The target was ketopantoate hydroxymethyltransferase from Paenibacillus.

Target sequence: MDQEILNDLALHLNSRITKVVLNGVYEITDFIVKEVTASTVVLNFLIPADDVSLVTLIEVKGDNLRISSKPVNVPITSDNLMLETFDITEVTN

Starting nanobody sequence: QLQLVESGGGLVQAGGSMRLSCAASRNIKNFHTGWHRQAPGKQRELVAKIEGKDIDYADSVKGRFTISRDNTKNTVYLQMNSLKVEDTAVYYCAAEPPLKPEEYWGQGTQVTVSS

Co-folded model of the target and the binder:
């Protein structure tokens, strides 16, 4: 599969991402970085310690669409800069 | 740090309408927000609250009061219609982050309903 097609798939995925949701209730829509490099979607966002003390679930979502769901156990004692990536690769044998 | 400032209170005739505003010092879109009131000699009571998409009212104000929030202005509103003398109280704005056990309060605004 050509790199151009992998890049197109990553661009489509990025266009479907609208927010990160913490613990099912805390929505983050203001990304520091939300972009595609080659075939990788890169999300960079801030978790503010003033609003959040413990993260137990990180979801990446679109409009009526769950893209990923990751159980975690991350105490937030200061503002936390998070990086999430989605790499689109071909699997062949 | 969150600061809340209420405004819009004052004197109003029974049957009248009044709108209270609560200006927040920062974005509160994820916060649980609400209005409470305290009449002389009574305990502070919940009037209305927004928690995510859920909106709840005290039975005594249902159908007469409407809570809303404008996240672009960081402001919570309480529209009060068909006011009664028993609605006379100091009205307080409250806000809390959903993922932290803290609660922020304004200083209150007086609403006086005369017959």
């Amino acid at each position: 599969m050509d790199q151009e097609i992998l890049n197109d798939l990553a661009l489509h995925l990025n266009s479907r991402i609208t927010k990160v949701v913490l613990n099912g209730v805390y929505e983050i829509t203001d990304f520091i970085v939300k972009e595609v490099t080659a075939s990788t979607v890169v999300l960079n966002f801030l978790i503010p310690a003033d609003d959040v003390s413990l993260v137990t679930l990180i979801e990446v979502k679109g409009d009526n669409l769950r893209i990923s769901s990751k159980p975690v156990n991350v105490p937030i004692t200061s503002d936390n800069l998070m990086l999430e990536t989605f790499d689109i690769t071909e699997v062949t044998n | 740090q969150l600061q809340l400032v209420e405004s819009g209170g004052g004197l109003v005739q029974a049957g009248g309408s009044m709108r209270l505003s609560c200006a927040a010092s920062r974005n509160i879109k994820n916060f649980h927000t609400g209005w409470h009131r305290q009449a002389p000699g009574k305990q502070r009571e919940l009037v209305a609250k927004i928690e995510g998409k859920d909106i709840d009212y005290a039975d005594s104000v249902k159908g007469r009061f409407t809570i809303s929030r404008d996240n672009t202005k960081n402001t919570v509103y309480l529209q009060m219609n068909s006011l009664k003398v028993e609605d006379t109280a100091v009205y307080y704005c409250a806000a809390e982050p959903p993922l932290k056990p803290e609660e922020y309060w304004g200083q209150g605004t007086q609403v006086t309903v005369s017959s």

All structures and binding outcomes described here were predicted by computer rather than measured.

The first step made the substitution N30->H in the binder's CDR1 loop (numbering is sequential along each chain). Its predicted affinity fell far below that of the starting design, which remained the current lead. N30 had rested against target Y26 and hydrogen-bonded to the backbone of target E27, whereas the histidine variant could not be placed reliably on the target. The larger ring may have been unable to reproduce the geometry of the small amide.

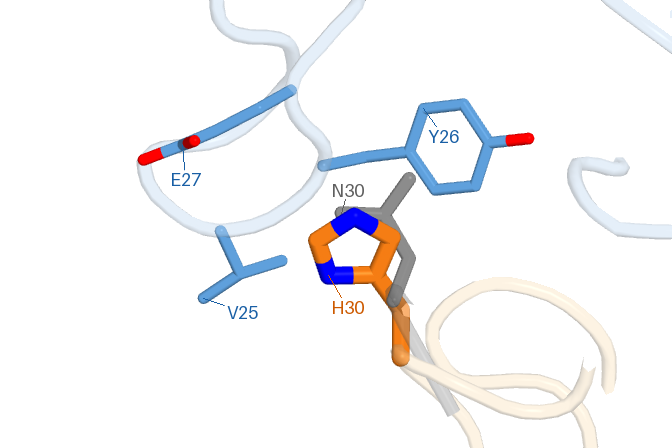
Binder N30->H beside target V25, Y26 and E27, with the old side chain in gray, the new one in orange and target residues in blue. These views use one predicted model apiece and draw its polar contacts as dashes; the text follows the consensus of the predictions, so the two can differ.

The second step combined N30->L with L99->S in CDR3. Against the current lead, the pair was expected to lose heavily on binding. Binder L99 had nestled among target L22, N23, V25, Y26 and V52, with its backbone hydrogen-bonded to target S53. The variant had no dependable binding arrangement. It lacked both the amide at 30 and the hydrophobic side chain at 99, so this step could not apportion the damage.

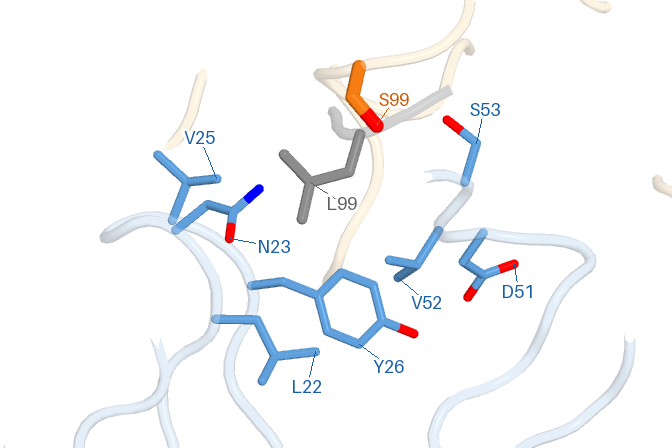
Binder L99->S, with the variant overlaid on the earlier design's pose, among target L22, N23, V25, Y26, D51, V52 and S53.

The third step tried N30->R with L99->Q. Swapped into the current lead, these substitutions severely impaired modelled binding. No trustworthy complex emerged to show what replaced the old contacts around target Y26. Arginine is much longer than asparagine, and glutamine brings a polar amide to a largely nonpolar patch, so either could have been responsible.

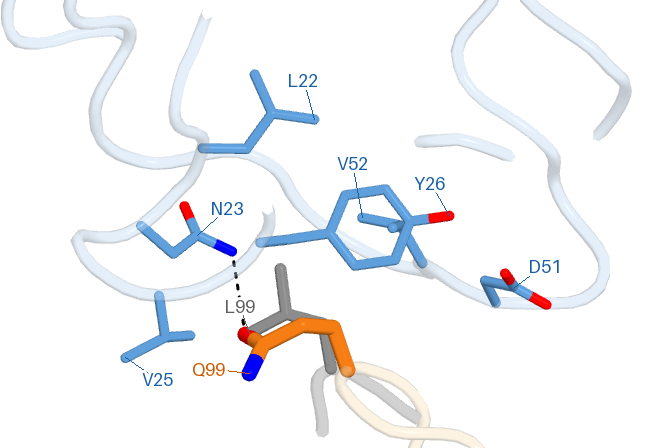
Binder L99->Q near target L22, N23, V25, Y26, D51 and V52.

The fourth step made L99->H alone. In models of the complex, this variant bound far less favorably than the current lead. Its position on the target was uncertain, showing that a change at binder position 99 could unsettle the prediction by itself. Histidine has bulk, but its flat, polar ring was probably a poor replacement for a branched hydrocarbon against target L22, V25 and V52.

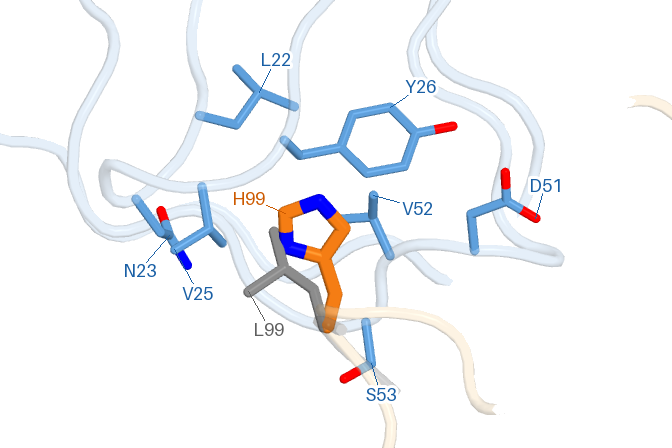
Binder L99->H, superimposed on the earlier design's pose, with target L22, N23, V25, Y26, D51, V52 and S53.

The fifth step introduced G52->L in CDR2. Predicted affinity stayed about level with the current lead. The glycine had made no persistent contact, while the leucine reached target V25. Contact between nonpolar side chains often helps by shielding them from water, but this one brought no evident benefit, and the substitution was not kept.

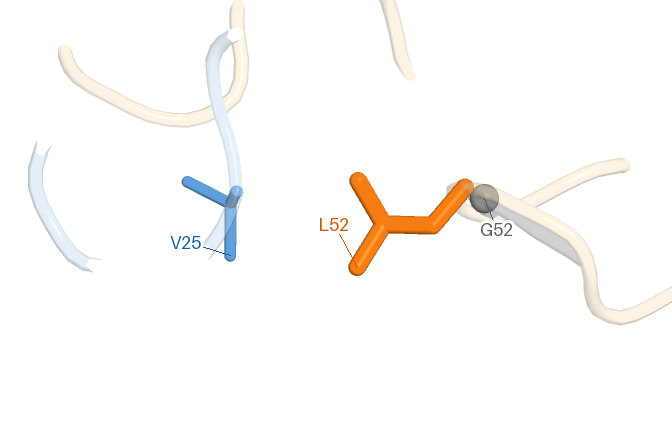
Binder G52->L next to target V25.

The sixth step tested L99->D. Against the current lead, it was predicted to lose on binding. Where leucine had covered the patch around target V25 and Y26, the aspartate variant found no well-defined placement. Burying a charge is costly, which fitted the idea that this site preferred a nonpolar residue. The contacts did not explain why the loss was smaller than with histidine.

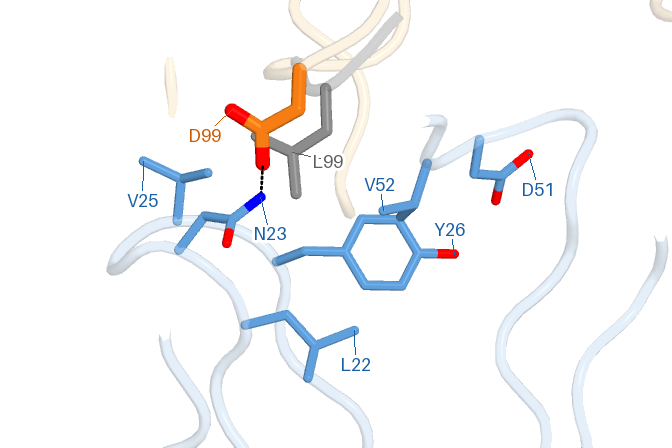
Binder L99->D among target L22, N23, V25, Y26, D51 and V52.

The seventh step made L99->S, this time with binder N30 intact. Placed in the current lead, it sharply weakened computed binding and left the docking uncertain. Serine at 99 was therefore sufficient for a large loss without N30->L. Its short, polar side chain presumably could not cover the target surface that leucine had occupied.

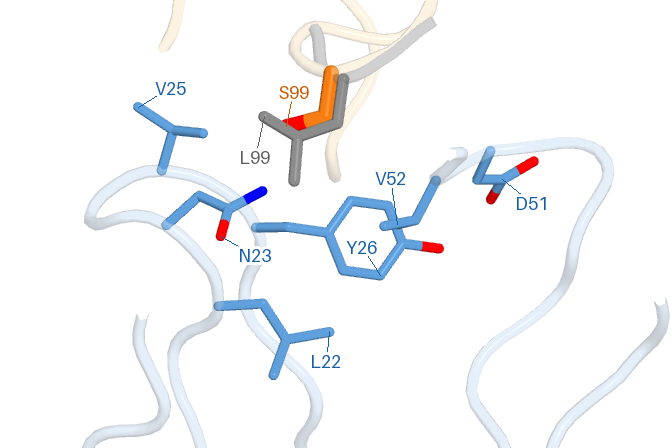
Binder L99->S with target L22, N23, V25, Y26, D51 and V52.

The eighth step introduced R26->F in CDR1. In the modelled complex, the variant bound much less favorably than the current lead. Binder R26 had formed a salt bridge with target D51, and with phenylalanine no reliable orientation was found. An uncharged ring cannot make that ion pair, which suggested that a positive charge mattered beside this acidic target loop.

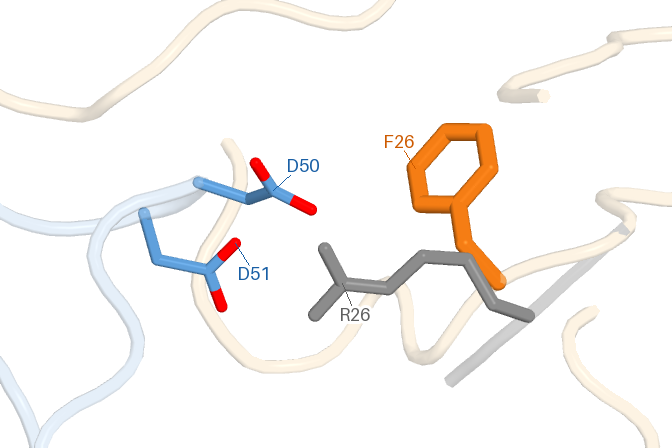
Binder R26->F, with the variant laid over the earlier design's pose, near target D50 and D51.

The ninth step made P101->E in CDR3. Predicted affinity improved over the current lead, and the substitution was carried forward. Neither the proline nor the glutamate had a lasting contact with the target, so direct interactions did not explain the gain. Proline restricts the backbone, and replacing it may have let the neighboring binder residues settle more comfortably.

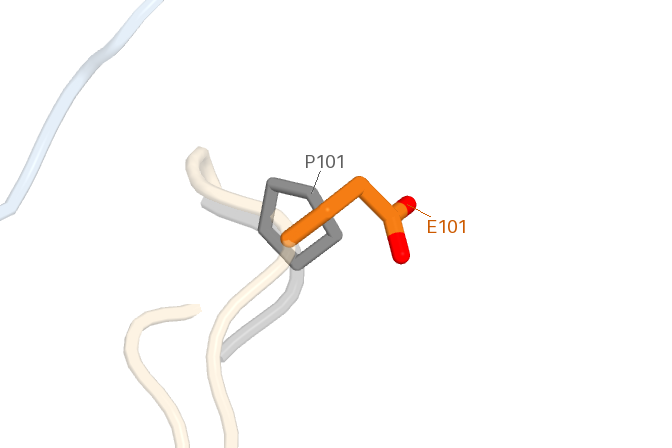
Binder P101->E, with no target residue near enough to be drawn.

The tenth step paired H32->Y in CDR1 with E102->K in CDR3. Against the current lead, the pair was expected to win on binding, and both were kept. Binder position 32 made no stable contact before or after. Binder E102 had grazed target D50, while K102 had no consistent partner. Removing a negative charge near an aspartate could have eased repulsion, but neither substitution was tested alone, so neither could be given the credit.

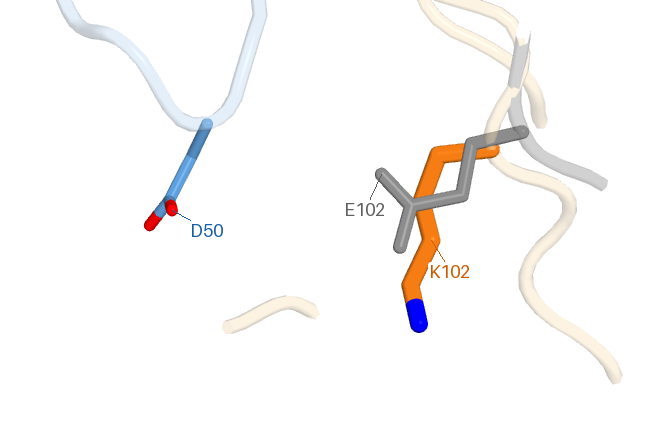
Binder E102->K near target D50.

The eleventh step tried P98->I in CDR3. Swapped into the current lead, it boosted predicted binding and was retained. Binder P98 had lain against target V25 and Y26, whereas isoleucine lay against V25 only. Nearby, binder K100 gained a hydrogen bond between its backbone and that of target D51. Isoleucine plausibly preserved a nonpolar contact while freeing the loop to align better with the target's main chain.

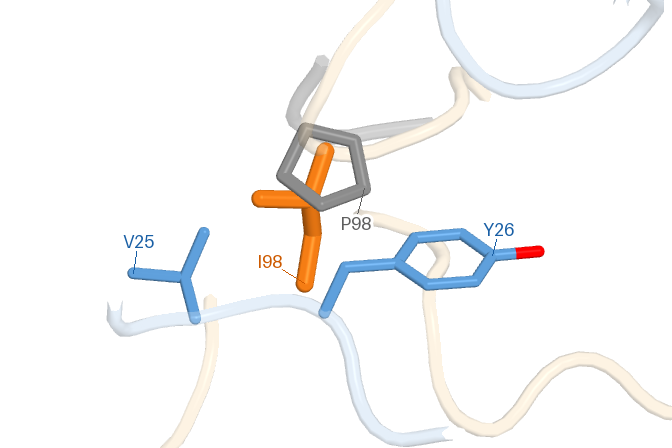
Binder P98->I beside target V25 and Y26.

The twelfth step combined F31->A in CDR1 with I98->F. In the computed complex, this variant bound far less favorably than the current lead. Binder F31 had by then only brushed target D51, and alanine lost that contact, while F98 still met target V25. Binder L2 and Y104 gained hydrogen bonds to target D50, and binder L99 gained one to target D51. However, L99 lost a backbone hydrogen bond to target S53, and binder K100 slipped off target V52. The loop seemed to have shifted unfavorably, though the cause could have been either substitution.

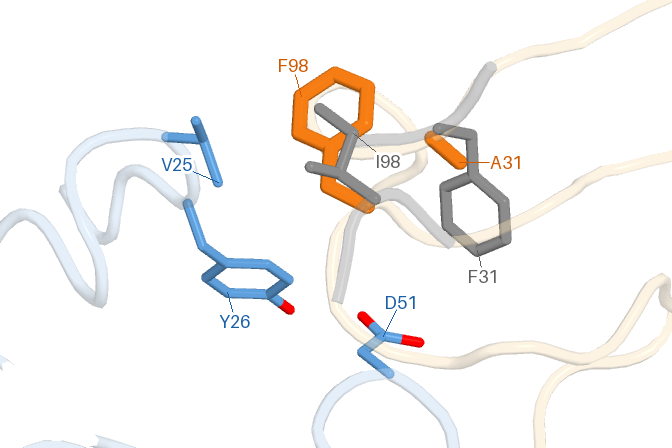
Binder I98->F and F31->A with target V25, Y26 and D51.

The thirteenth step made F31->R alone. Predicted affinity dropped steeply relative to the current lead. In place of phenylalanine's light contact, R31 formed a salt bridge with target D51. Binder R26 lost its own bridge to that residue and paired with target D50, whose backbone also gained a hydrogen bond from binder Y104. The new arginine may have displaced a better-placed partner. An attractive new interaction thus had to be judged together with the rearrangement that accompanied it.

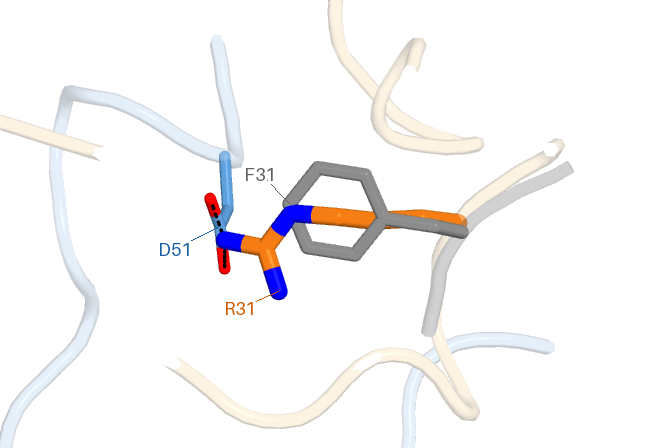
Binder F31->R next to target D51.

The fourteenth step introduced P97->H in CDR3. Against the current lead, it was predicted to lose on binding by a wide margin. Binder P97 had sat against target D51, and the histidine variant had no convincing placement. The site may have depended on proline's compact shape, its restraint of the backbone, or both.

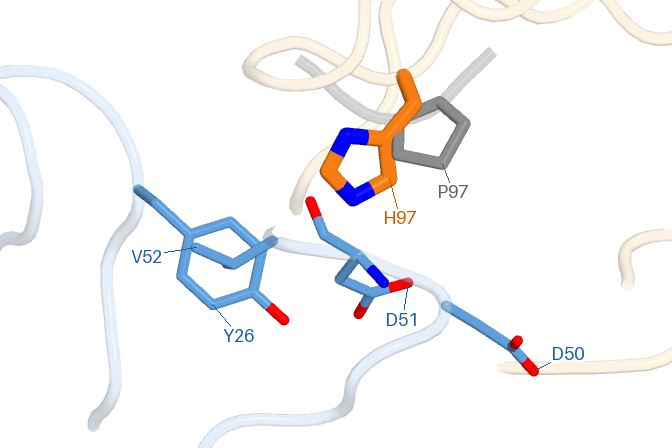
Binder P97->H among target Y26, D50, D51 and V52.

The fifteenth step joined F31->L with L99->N. Introduced into the current lead, the pair greatly impaired modelled binding. The complex was too uncertain to show what became of the contacts with target D51 and the nonpolar patch. Asparagine is close to leucine in size but polar, so the result agreed with the earlier losses at binder position 99, although F31->L could also have contributed.

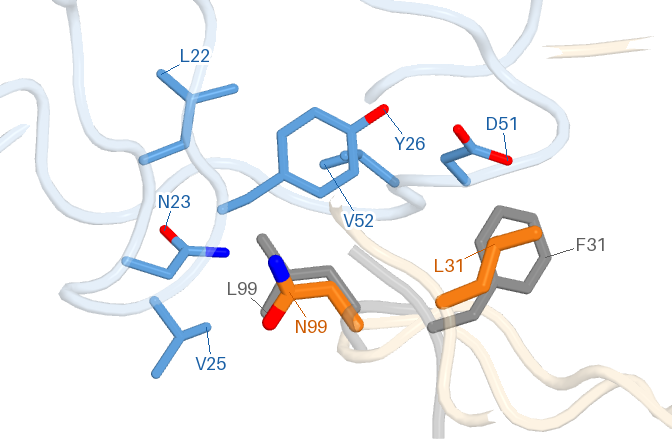
Binder L99->N and F31->L near target L22, N23, V25, Y26, D51 and V52.

The sixteenth step tested P97->N. In the predicted complex, the variant bound much less favorably than the current lead. Asparagine kept proline's contact with target D51 and added a hydrogen bond to it. Yet binder L99 lost touch with target L22 and N23, along with its main-chain pairing to target S53. Taken with the histidine result, this suggested that P97 held the loop in a shape that seated L99, a role that an extra hydrogen bond could not replace.

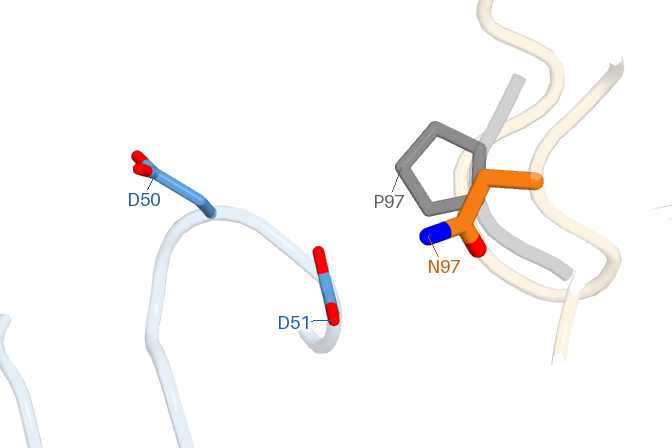
Binder P97->N beside target D50 and D51.

The seventeenth step made K29->R in CDR1. Predicted affinity was essentially unchanged from the current lead, which kept its lysine. Both side chains hydrogen-bonded to target T29. Each is a long, positively charged hydrogen-bond donor, which probably made them interchangeable here.

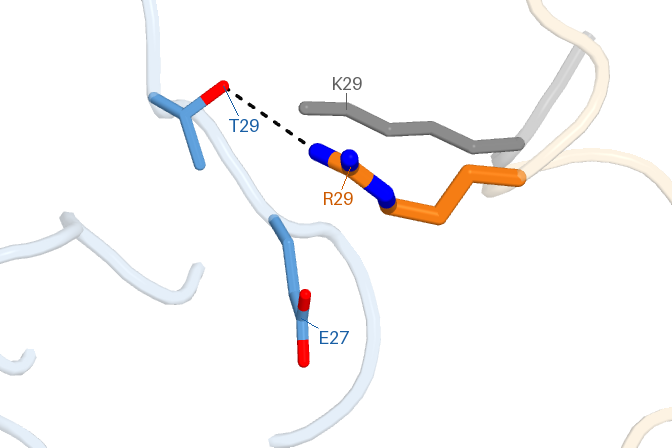
Binder K29->R near target E27 and T29.

The best design overall was the one reached in the eleventh step. It carried H32->Y, P98->I, P101->E and E102->K, and was predicted to bind far better than the starting nanobody, with a confidently modelled interface.

Final nanobody sequence: QLQLVESGGGLVQAGGSMRLSCAASRNIKNFYTGWHRQAPGKQRELVAKIEGKDIDYADSVKGRFTISRDNTKNTVYLQMNSLKVEDTAVYYCAAEPILKEKEYWGQGTQVTVSS

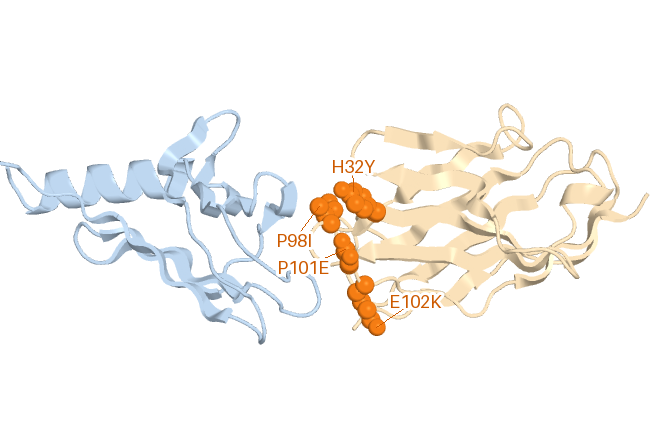
The whole final complex, with the target in pale blue, the binder in pale orange and side chains that differ from the start as orange spheres.

Taken together, the predictions favored a binder that covered the nonpolar patch around target V25 and Y26 while engaging the acidic loop at target D50 and D51. CDR3 carried much of this interface. The preferred arrangement had a hydrophobic leucine at binder position 99, with its backbone bonded to target S53, a rigid proline at 97, and a nonpolar isoleucine at 98 against target V25. Binder K100, which was never varied, lay along target D51 and V52 and hydrogen-bonded to the backbones of target A49 and D51.

In CDR1, the predictions favored arginine at 26 for the salt bridge to target D51, lysine or arginine at 29 for target T29, and the small amide of asparagine at 30 for target Y26 and E27. Away from the direct contacts, they preferred glutamate to proline at binder position 101, and favored binder Y32 and K102 as a pair. They disfavored polar or charged residues at 99, histidine or asparagine at 97, histidine at 30, phenylalanine at 26 and a competing arginine at 31. New hydrogen bonds and salt bridges brought no predicted gain when they came with a disturbance of binder L99 or R26.